# Designing an antibody against a Streptomyces TrkA C-terminal domain-containing protein

The target is a TrkA C-terminal domain-containing protein from Streptomyces, possibly a single domain of it: MARCAGFDYALVRTVAPDLVTSIPLGRGQVRSKYGVTVVGIERPGEDFTYATAETVVQKGVVIVVTGKTHAVETFAELS

The starting antibody Fv, with each chain numbered sequentially: VH: QVQLKESGPDLVQPSQTLSLTCTVSGFSLTKYGVHWVRQPPGKGLEWVGTLNLAGDTYYNSALKSRLSISRDTSKNQVFLKLSSLETEDTAMYYCTREILRTISLGTMDYWGQGTSVTVSS VL: DIQMTQTTSSLSASLGDRVTFSCRASQDIDDYLNWYQQKPDGTVKLLIFYADKLESGVPSRFSGSGSGTDYSLTIANLEQEDFATYFCQQDDDIPVTFGSGTKLEIK

Modelled complex:
Amino acid sequence: MARCAGFDYALVRTVAPDLVTSIPLGRGQVRSKYGVTVVGIERPGEDFTYATAETVVQKGVVIVVTGKTHAVETFAELS
Amino acid sequence: QVQLKESGPDLVQPSQTLSLTCTVSGFSLTKYGVHWVRQPPGKGLEWVGTLNLAGDTYYNSALKSRLSISRDTSKNQVFLKLSSLETEDTAMYYCTREILRTISLGTMDYWGQGTSVTVSS
Amino acid sequence: DIQMTQTTSSLSASLGDRVTFSCRASQDIDDYLNWYQQKPDGTVKLLIFYADKLESGVPSRFSGSGSGTDYSLTIANLEQEDFATYFCQQDDDIPVTFGSGTKLEIK
């Protein structure tokens, strides 16, 4: 977990929670509901790519998320 | 047990500011968002606004200029302030918990009992 | 804003009946549709979320269906506690909006 100096924010790699998979990220309200932003995705055998509203995350794929530490932790614990 | 309970004055005058408190138990405000919803007498439900688990606020645009939602997580309290009251603000006011198991914002799995507010001269 | 329409303001039915409540959205809401029960004393309970998912503790005689703009709530085998007002609500977009409700009355 990486943090900016002087801020209680985290940048975290996590396996995408099932509820955000298989739909475009823009269909969900992840930022307004959980206070986190999905910034990128790491698909197997591929480099990091930036997330857009059209990005679809497959089950088991790693995403990169940022937000206040407690919000990121709550989001990462979703099943 | 998850509970939400609204409190505040039952009679207020036009142009005053309504101040309501939602006291929660059985869950943490840092893990669940809270909504305010109101119902004018004999009418349907109207979403007032939301405070998400990160402390960000989202307001119904019809009320936004007069509305403030805040919290004290250590006291398990969420606050509603609605300024410049009008008689049309007369309603039952509910606080509700945002469900975690969905991707969208606005599914409310637990509701308070509601508190009745009358705005009258 | 997305408007939610419940055309029928009241329904009458008897114990043991099967009733269906209708709800229409002003645009496709992609199954982001919830159903709530409001008792006469004002208490409100979530019944169905995401169009057809039954909330924990809600009896299986309640079911949801529909897609796109048209959604329904069905109660099979009505019981005394089911006589209440039923609201649909979309959470596809902010502001979240509710239908005007359909009151179920005992015949």

Nothing here is measured: every structure and every effect on binding is a model's prediction.

## Heavy-chain loops at target Ser32 and Lys33

Heavy Asn52, in CDR-H2, hydrogen bonds to the backbone of target Ser32. What does p.Asn52Phe do?

Predicted affinity is much lower, so the starting antibody remains the working design. The variant has no reliable pose from which to read contacts. A phenyl ring cannot replace the amide's hydrogen bond and may be too bulky here.

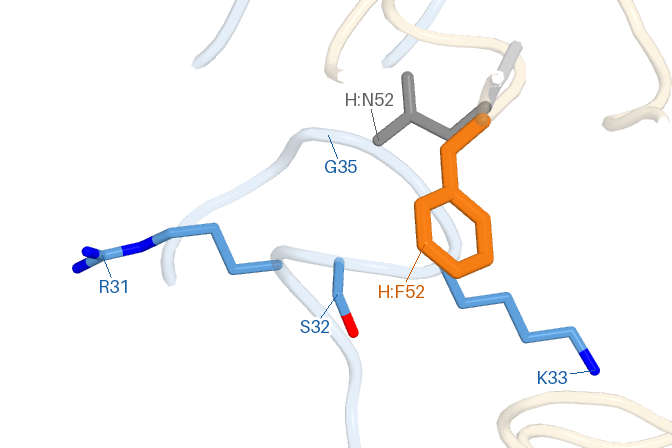
Heavy p.Asn52Phe laid onto the earlier pose near target Arg31, Ser32, Lys33 and Gly35, with the old side chain gray, the new one orange and target residues blue. These views use one predicted model apiece and draw its polar contacts as dashes; only those that persist from model to model count as bonds in the text.

In CDR-H3, heavy Ile99 makes a backbone hydrogen bond with target Lys33. How does p.Ile99Glu fare?

Predicted affinity is higher, and the mutation joins the working design. Glu99 keeps the hydrogen bond and adds a salt bridge to Lys33, which already pairs with heavy Glu98. This extra charge pairing probably explains the gain. Heavy Leu53 also picks up target Thr74, and heavy Leu100 packs against target Tyr34.

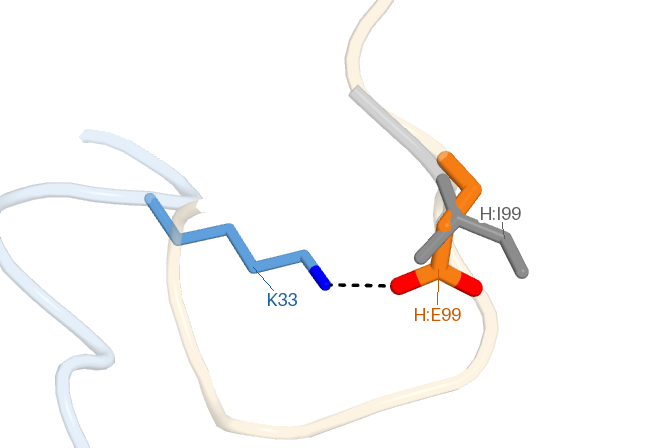
Heavy p.Ile99Glu with target Lys33.

Heavy Tyr58, in CDR-H2, rests against target Ser32. What follows from p.Tyr58Val?

Predicted affinity is about the same, and Tyr58 stays. Valine still packs on Ser32, suggesting that this contact does not need an aromatic ring.

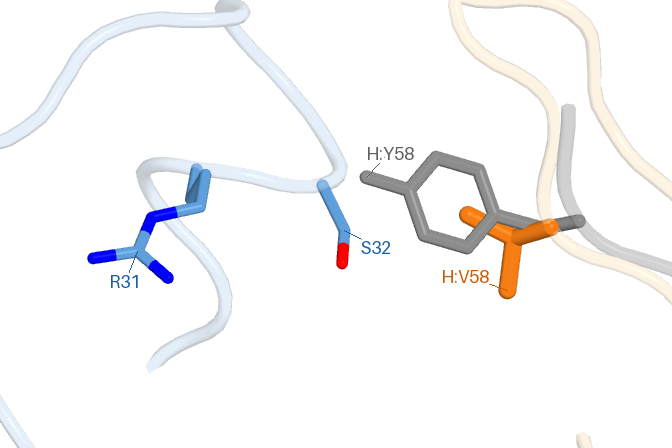
Heavy p.Tyr58Val with target Arg31 and Ser32.

## CDR-L3 and CDR-H3

Light Asp92, in CDR-L3, forms a salt bridge with target Arg27. What is the effect of p.Asp92Glu?

The step leaves predicted affinity essentially unchanged and is not carried forward. Glutamate makes the same salt bridge, its extra length apparently easy to accommodate.

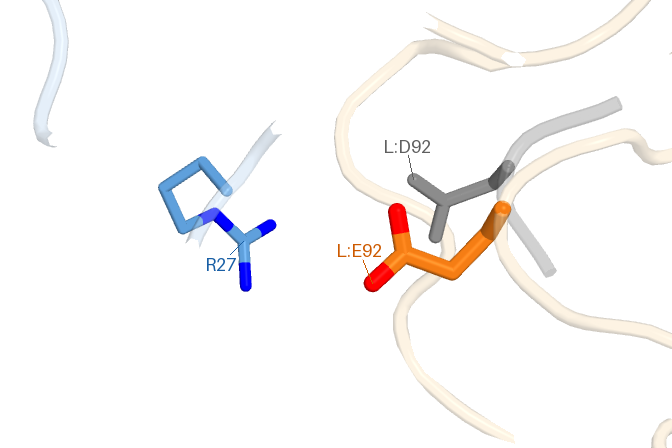
Light p.Asp92Glu with target Arg27.

Heavy Leu100, in CDR-H3, packs against target Tyr34 and makes a backbone hydrogen bond with it. What happens with p.Leu100Phe?

Predicted affinity is lower, so leucine stays. The ring keeps both contacts and also reaches target Thr74 and Leu78. However, heavy Glu99 loses its salt bridge to target Lys33, and heavy Ile103 leaves target Val30. Fitting the larger group seems to disturb the loop at a cost that outweighs the added packing.

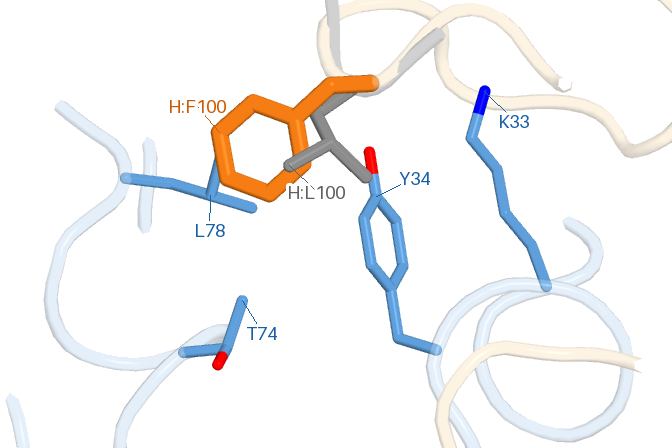
Heavy p.Leu100Phe with target Lys33, Tyr34, Thr74 and Leu78.

What if light Asp92, salt-bridged to target Arg27, becomes uncharged through p.Asp92Ser?

There is little change in predicted affinity, and Asp92 is retained. Serine only grazes target Arg27 and Gln29, while light Asp30 now packs on Arg27. The bridge from position 92 appears dispensable, perhaps because Asp30 still offers a negative charge.

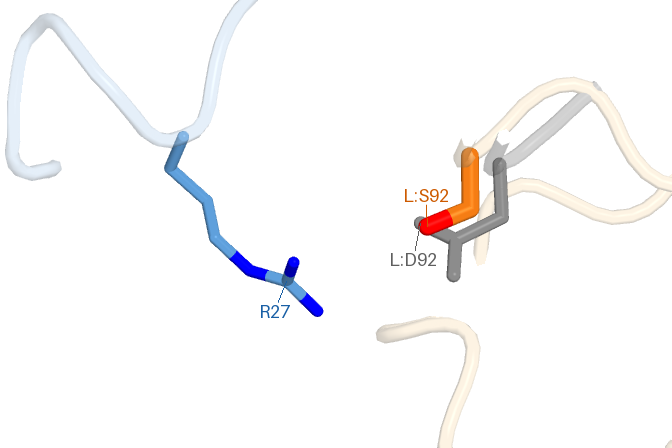
Light p.Asp92Ser with target Arg27.

Heavy Ser104, in CDR-H3, makes a backbone hydrogen bond with target Lys33. How does p.Ser104Val compare?

Predicted affinity holds level, and the working design keeps serine. Valine preserves the bond, as a backbone contact allows, and adds packing on target Gln29 that seems to count for little.

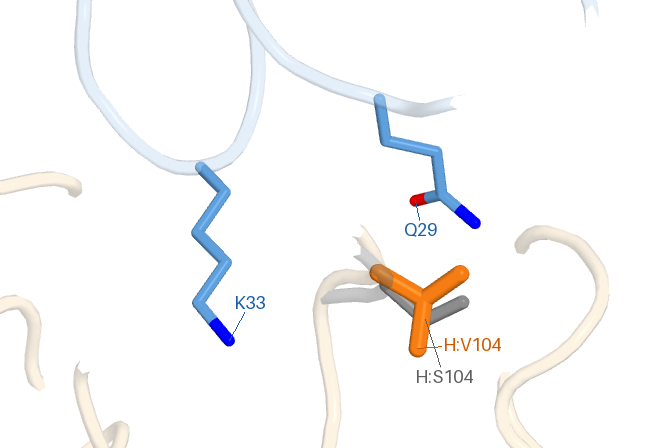
Heavy p.Ser104Val with target Gln29 and Lys33.

Back at heavy Leu100, with its packing and backbone hydrogen bond to target Tyr34, what does p.Leu100Asn bring?

Predicted affinity is about the same, so the mutation is set aside. Asparagine keeps both contacts and touches target Leu78, and the heavy Glu99 salt bridge survives. Taken with the phenylalanine result, this suggests that size matters more here than hydrophobicity.

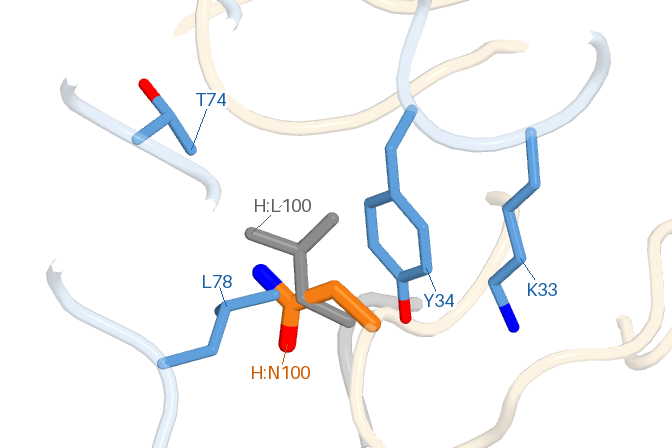
Heavy p.Leu100Asn with target Lys33, Tyr34, Thr74 and Leu78.

Heavy Leu105, also in CDR-H3, packs on target Ser32 and Lys33 and makes a backbone hydrogen bond with target Gln29. What comes of p.Leu105Arg?

Predicted affinity is far lower, and Leu105 stays. Arginine gives up those contacts and hydrogen bonds to the backbone of target Arg27. Light Asp91 gains a salt bridge to Lys33, but heavy Glu99 loses its bonds to that lysine, and heavy Leu100 loses its hydrogen bond to target Tyr34. A long, positive side chain probably cannot settle beside Lys33, so the interface rearranges.

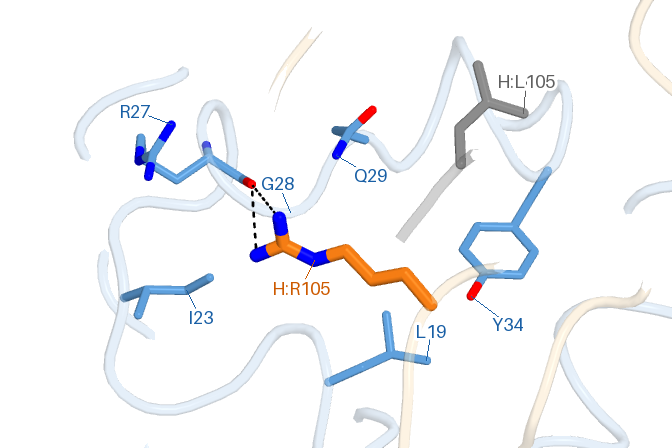
Heavy p.Leu105Arg, with the old binder laid onto the new pose, near target Leu19, Ile23, Arg27, Gly28, Gln29 and Tyr34.

## CDR-L1 and CDR-H2

Light Asp30, in CDR-L1, forms a salt bridge with target Arg27. Where does p.Asp30Leu leave the design?

Predicted affinity hardly moves, and aspartate is kept. Leucine packs against Arg27, so nonpolar contact may substitute for the charge pair, especially with light Asp92 still present.

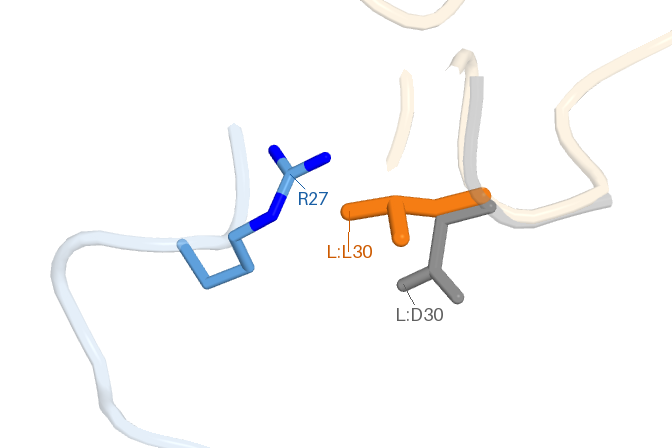
Light p.Asp30Leu with target Arg27.

Nearby in CDR-L1, light Tyr32 has no consistent contact with the target. What does p.Tyr32Leu do?

With predicted affinity much the same, the working design is unaltered. Leucine merely brushes target Arg27, apparently adding little. Elsewhere, light Asp30 packs on Arg27 and heavy Ile103 loses touch with target Val30.

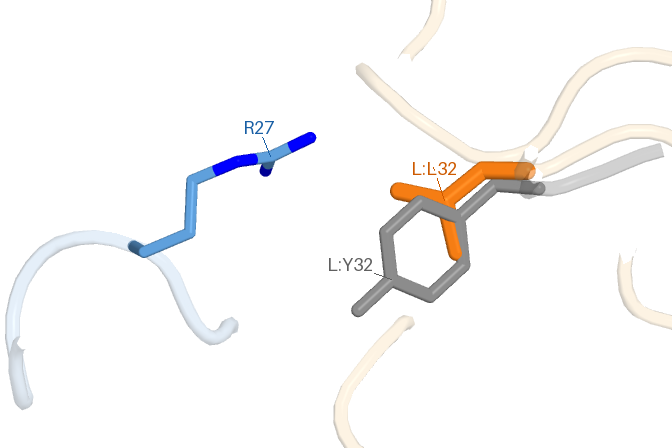
Light p.Tyr32Leu with target Arg27.

Heavy Asn52 still hydrogen bonds to the backbone of target Ser32. How does p.Asn52Ser turn out?

This step gives lower predicted affinity, and asparagine stays. Serine makes only glancing contact with target Ser32 and Lys33, and heavy Leu53 slips off target Thr74. Serine is polar but probably too short for the hydrogen bond. Since phenylalanine also loses ground, the position seems to need both asparagine's reach and its polarity.

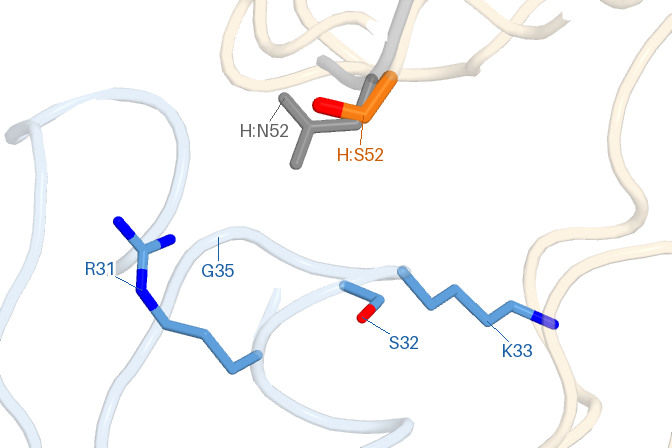
Heavy p.Asn52Ser with target Arg31, Ser32, Lys33 and Gly35.

Heavy Leu53, in CDR-H2, packs against the helical target residues Tyr34, Ala71 and Thr74. What is the result of p.Leu53Tyr?

Predicted affinity is much lower, and the mutation is dropped. Tyrosine keeps the packing, hydrogen bonds to the backbone of Tyr34 and makes a backbone hydrogen bond with target His70. Yet heavy Leu100 stops packing on Tyr34, and heavy Glu99 loses its salt bridge to target Lys33. The ring probably crowds CDR-H3, gaining contacts at its neighbors' expense.

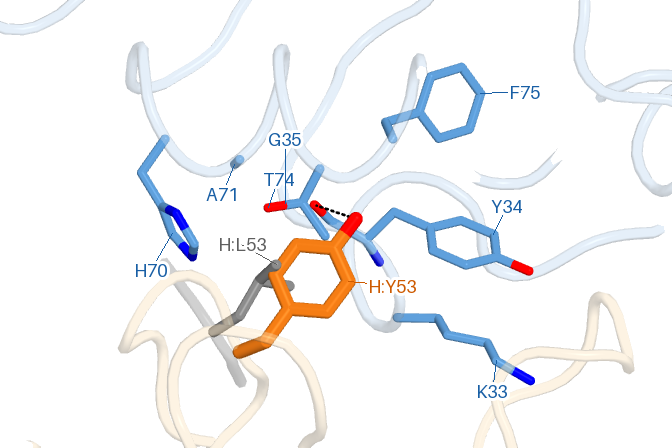
Heavy p.Leu53Tyr with target Lys33, Tyr34, Gly35, His70, Ala71, Thr74 and Phe75.

## From target Arg27 to Tyr34

Light Tyr32 remains without a lasting target contact. What happens with p.Tyr32Arg?

Predicted affinity is higher, and Arg32 enters the working design alongside heavy Glu99. It packs against target Arg27 and hydrogen bonds to its backbone, while heavy Ile103 loses target Val30. The arginines bring like charges close together, but light Asp30 and Asp92 may offset the repulsion. Because leucine makes no difference here, the gain probably comes from arginine's reach and hydrogen bonding, not from removing tyrosine.

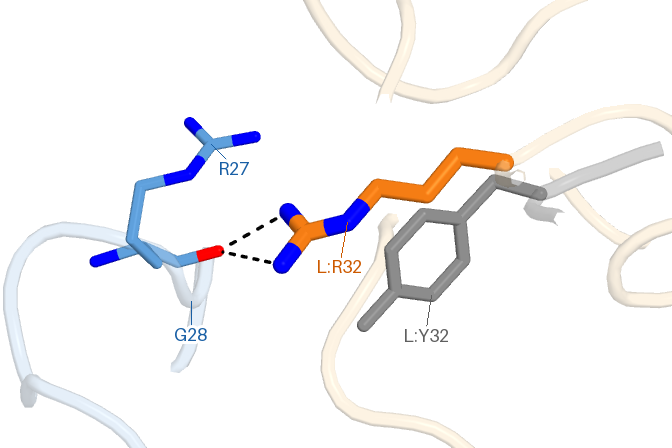
Light p.Tyr32Arg with target Arg27 and Gly28.

Heavy Thr102, in CDR-H3, makes backbone hydrogen bonds with target Lys33 and Tyr34, and its side chain also bonds to Lys33. How does p.Thr102Tyr fare?

The variant's predicted affinity is lower, so threonine stays. The backbone bonds persist, but the side-chain bond and the heavy Glu99 salt bridge disappear. Light Asp92 gains a backbone hydrogen bond with target Gln29, apparently too little to compensate. Threonine's compact hydroxyl group likely helps hold Lys33 in a way that tyrosine's distant one cannot.

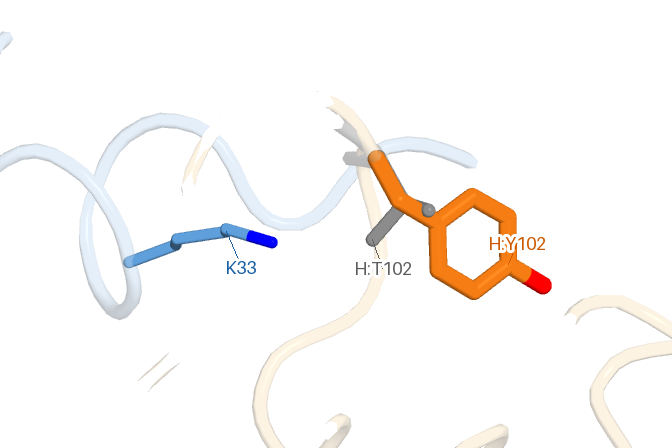
Heavy p.Thr102Tyr with target Lys33.

Light Ile94, in CDR-L3, only skims target Gln29 and Ser32. What follows from p.Ile94Ser?

Predicted affinity is effectively unchanged, and isoleucine is retained. Serine makes no persistent contact, and heavy Leu53 loses its packing on target Ala71. Position 94 appears to contribute little.

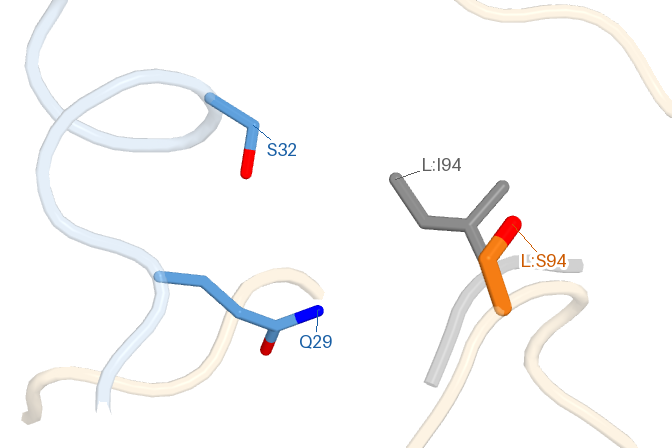
Light p.Ile94Ser with target Gln29 and Ser32.

## The whole interface

The best design overall carries heavy p.Ile99Glu / light p.Tyr32Arg. Its predicted affinity is higher than the starting antibody's, and its interface is modelled with confidence.

Its sequences are: VH: QVQLKESGPDLVQPSQTLSLTCTVSGFSLTKYGVHWVRQPPGKGLEWVGTLNLAGDTYYNSALKSRLSISRDTSKNQVFLKLSSLETEDTAMYYCTREELRTISLGTMDYWGQGTSVTVSS VL: DIQMTQTTSSLSASLGDRVTFSCRASQDIDDRLNWYQQKPDGTVKLLIFYADKLESGVPSRFSGSGSGTDYSLTIANLEQEDFATYFCQQDDDIPVTFGSGTKLEIK

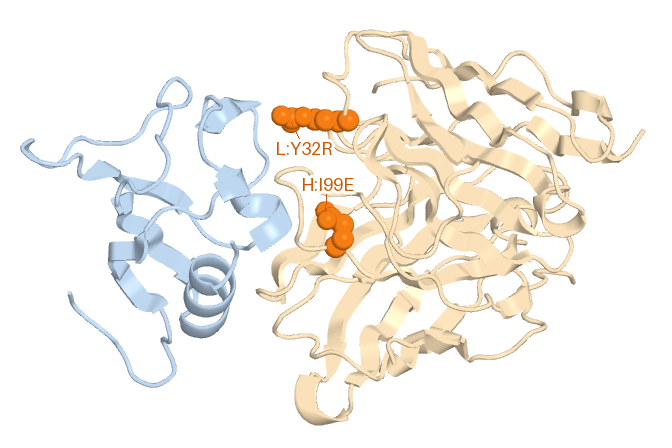
The final complex, with the target pale blue, the binder pale orange and the side chains that differ from the start as orange spheres.

The predictions favor a CDR-H3 that closely surrounds target Lys33, with acidic side chains at heavy 98 and 99, a small hydroxyl-bearing one at 102 and leucine at 105. Backbone hydrogen bonds tie this loop to target Gln29, Lys33 and Tyr34. Heavy Ile103 covers a nonpolar patch at target Leu19, Val20, Ile23 and Gly28, although neither it nor Glu98 is tested by mutation.

Beside that loop, the predictions favor asparagine at heavy 52 to reach the target Ser32 backbone, and medium-sized side chains at heavy 53 and 100 against target Tyr34. At target Arg27, they favor arginine at light 32, which can both pack and hydrogen bond. Heavy 58 and 104 and light 30, 92 and 94 each tolerate the single substitutions tried.

The changes to avoid are aromatic rings at heavy 52, 53, 100 and 102, serine at heavy 52, and arginine at heavy 105. New contacts alone are a poor guide: every step that breaks the salt bridge between heavy Glu99 and target Lys33 has lower predicted affinity, whatever it gains elsewhere.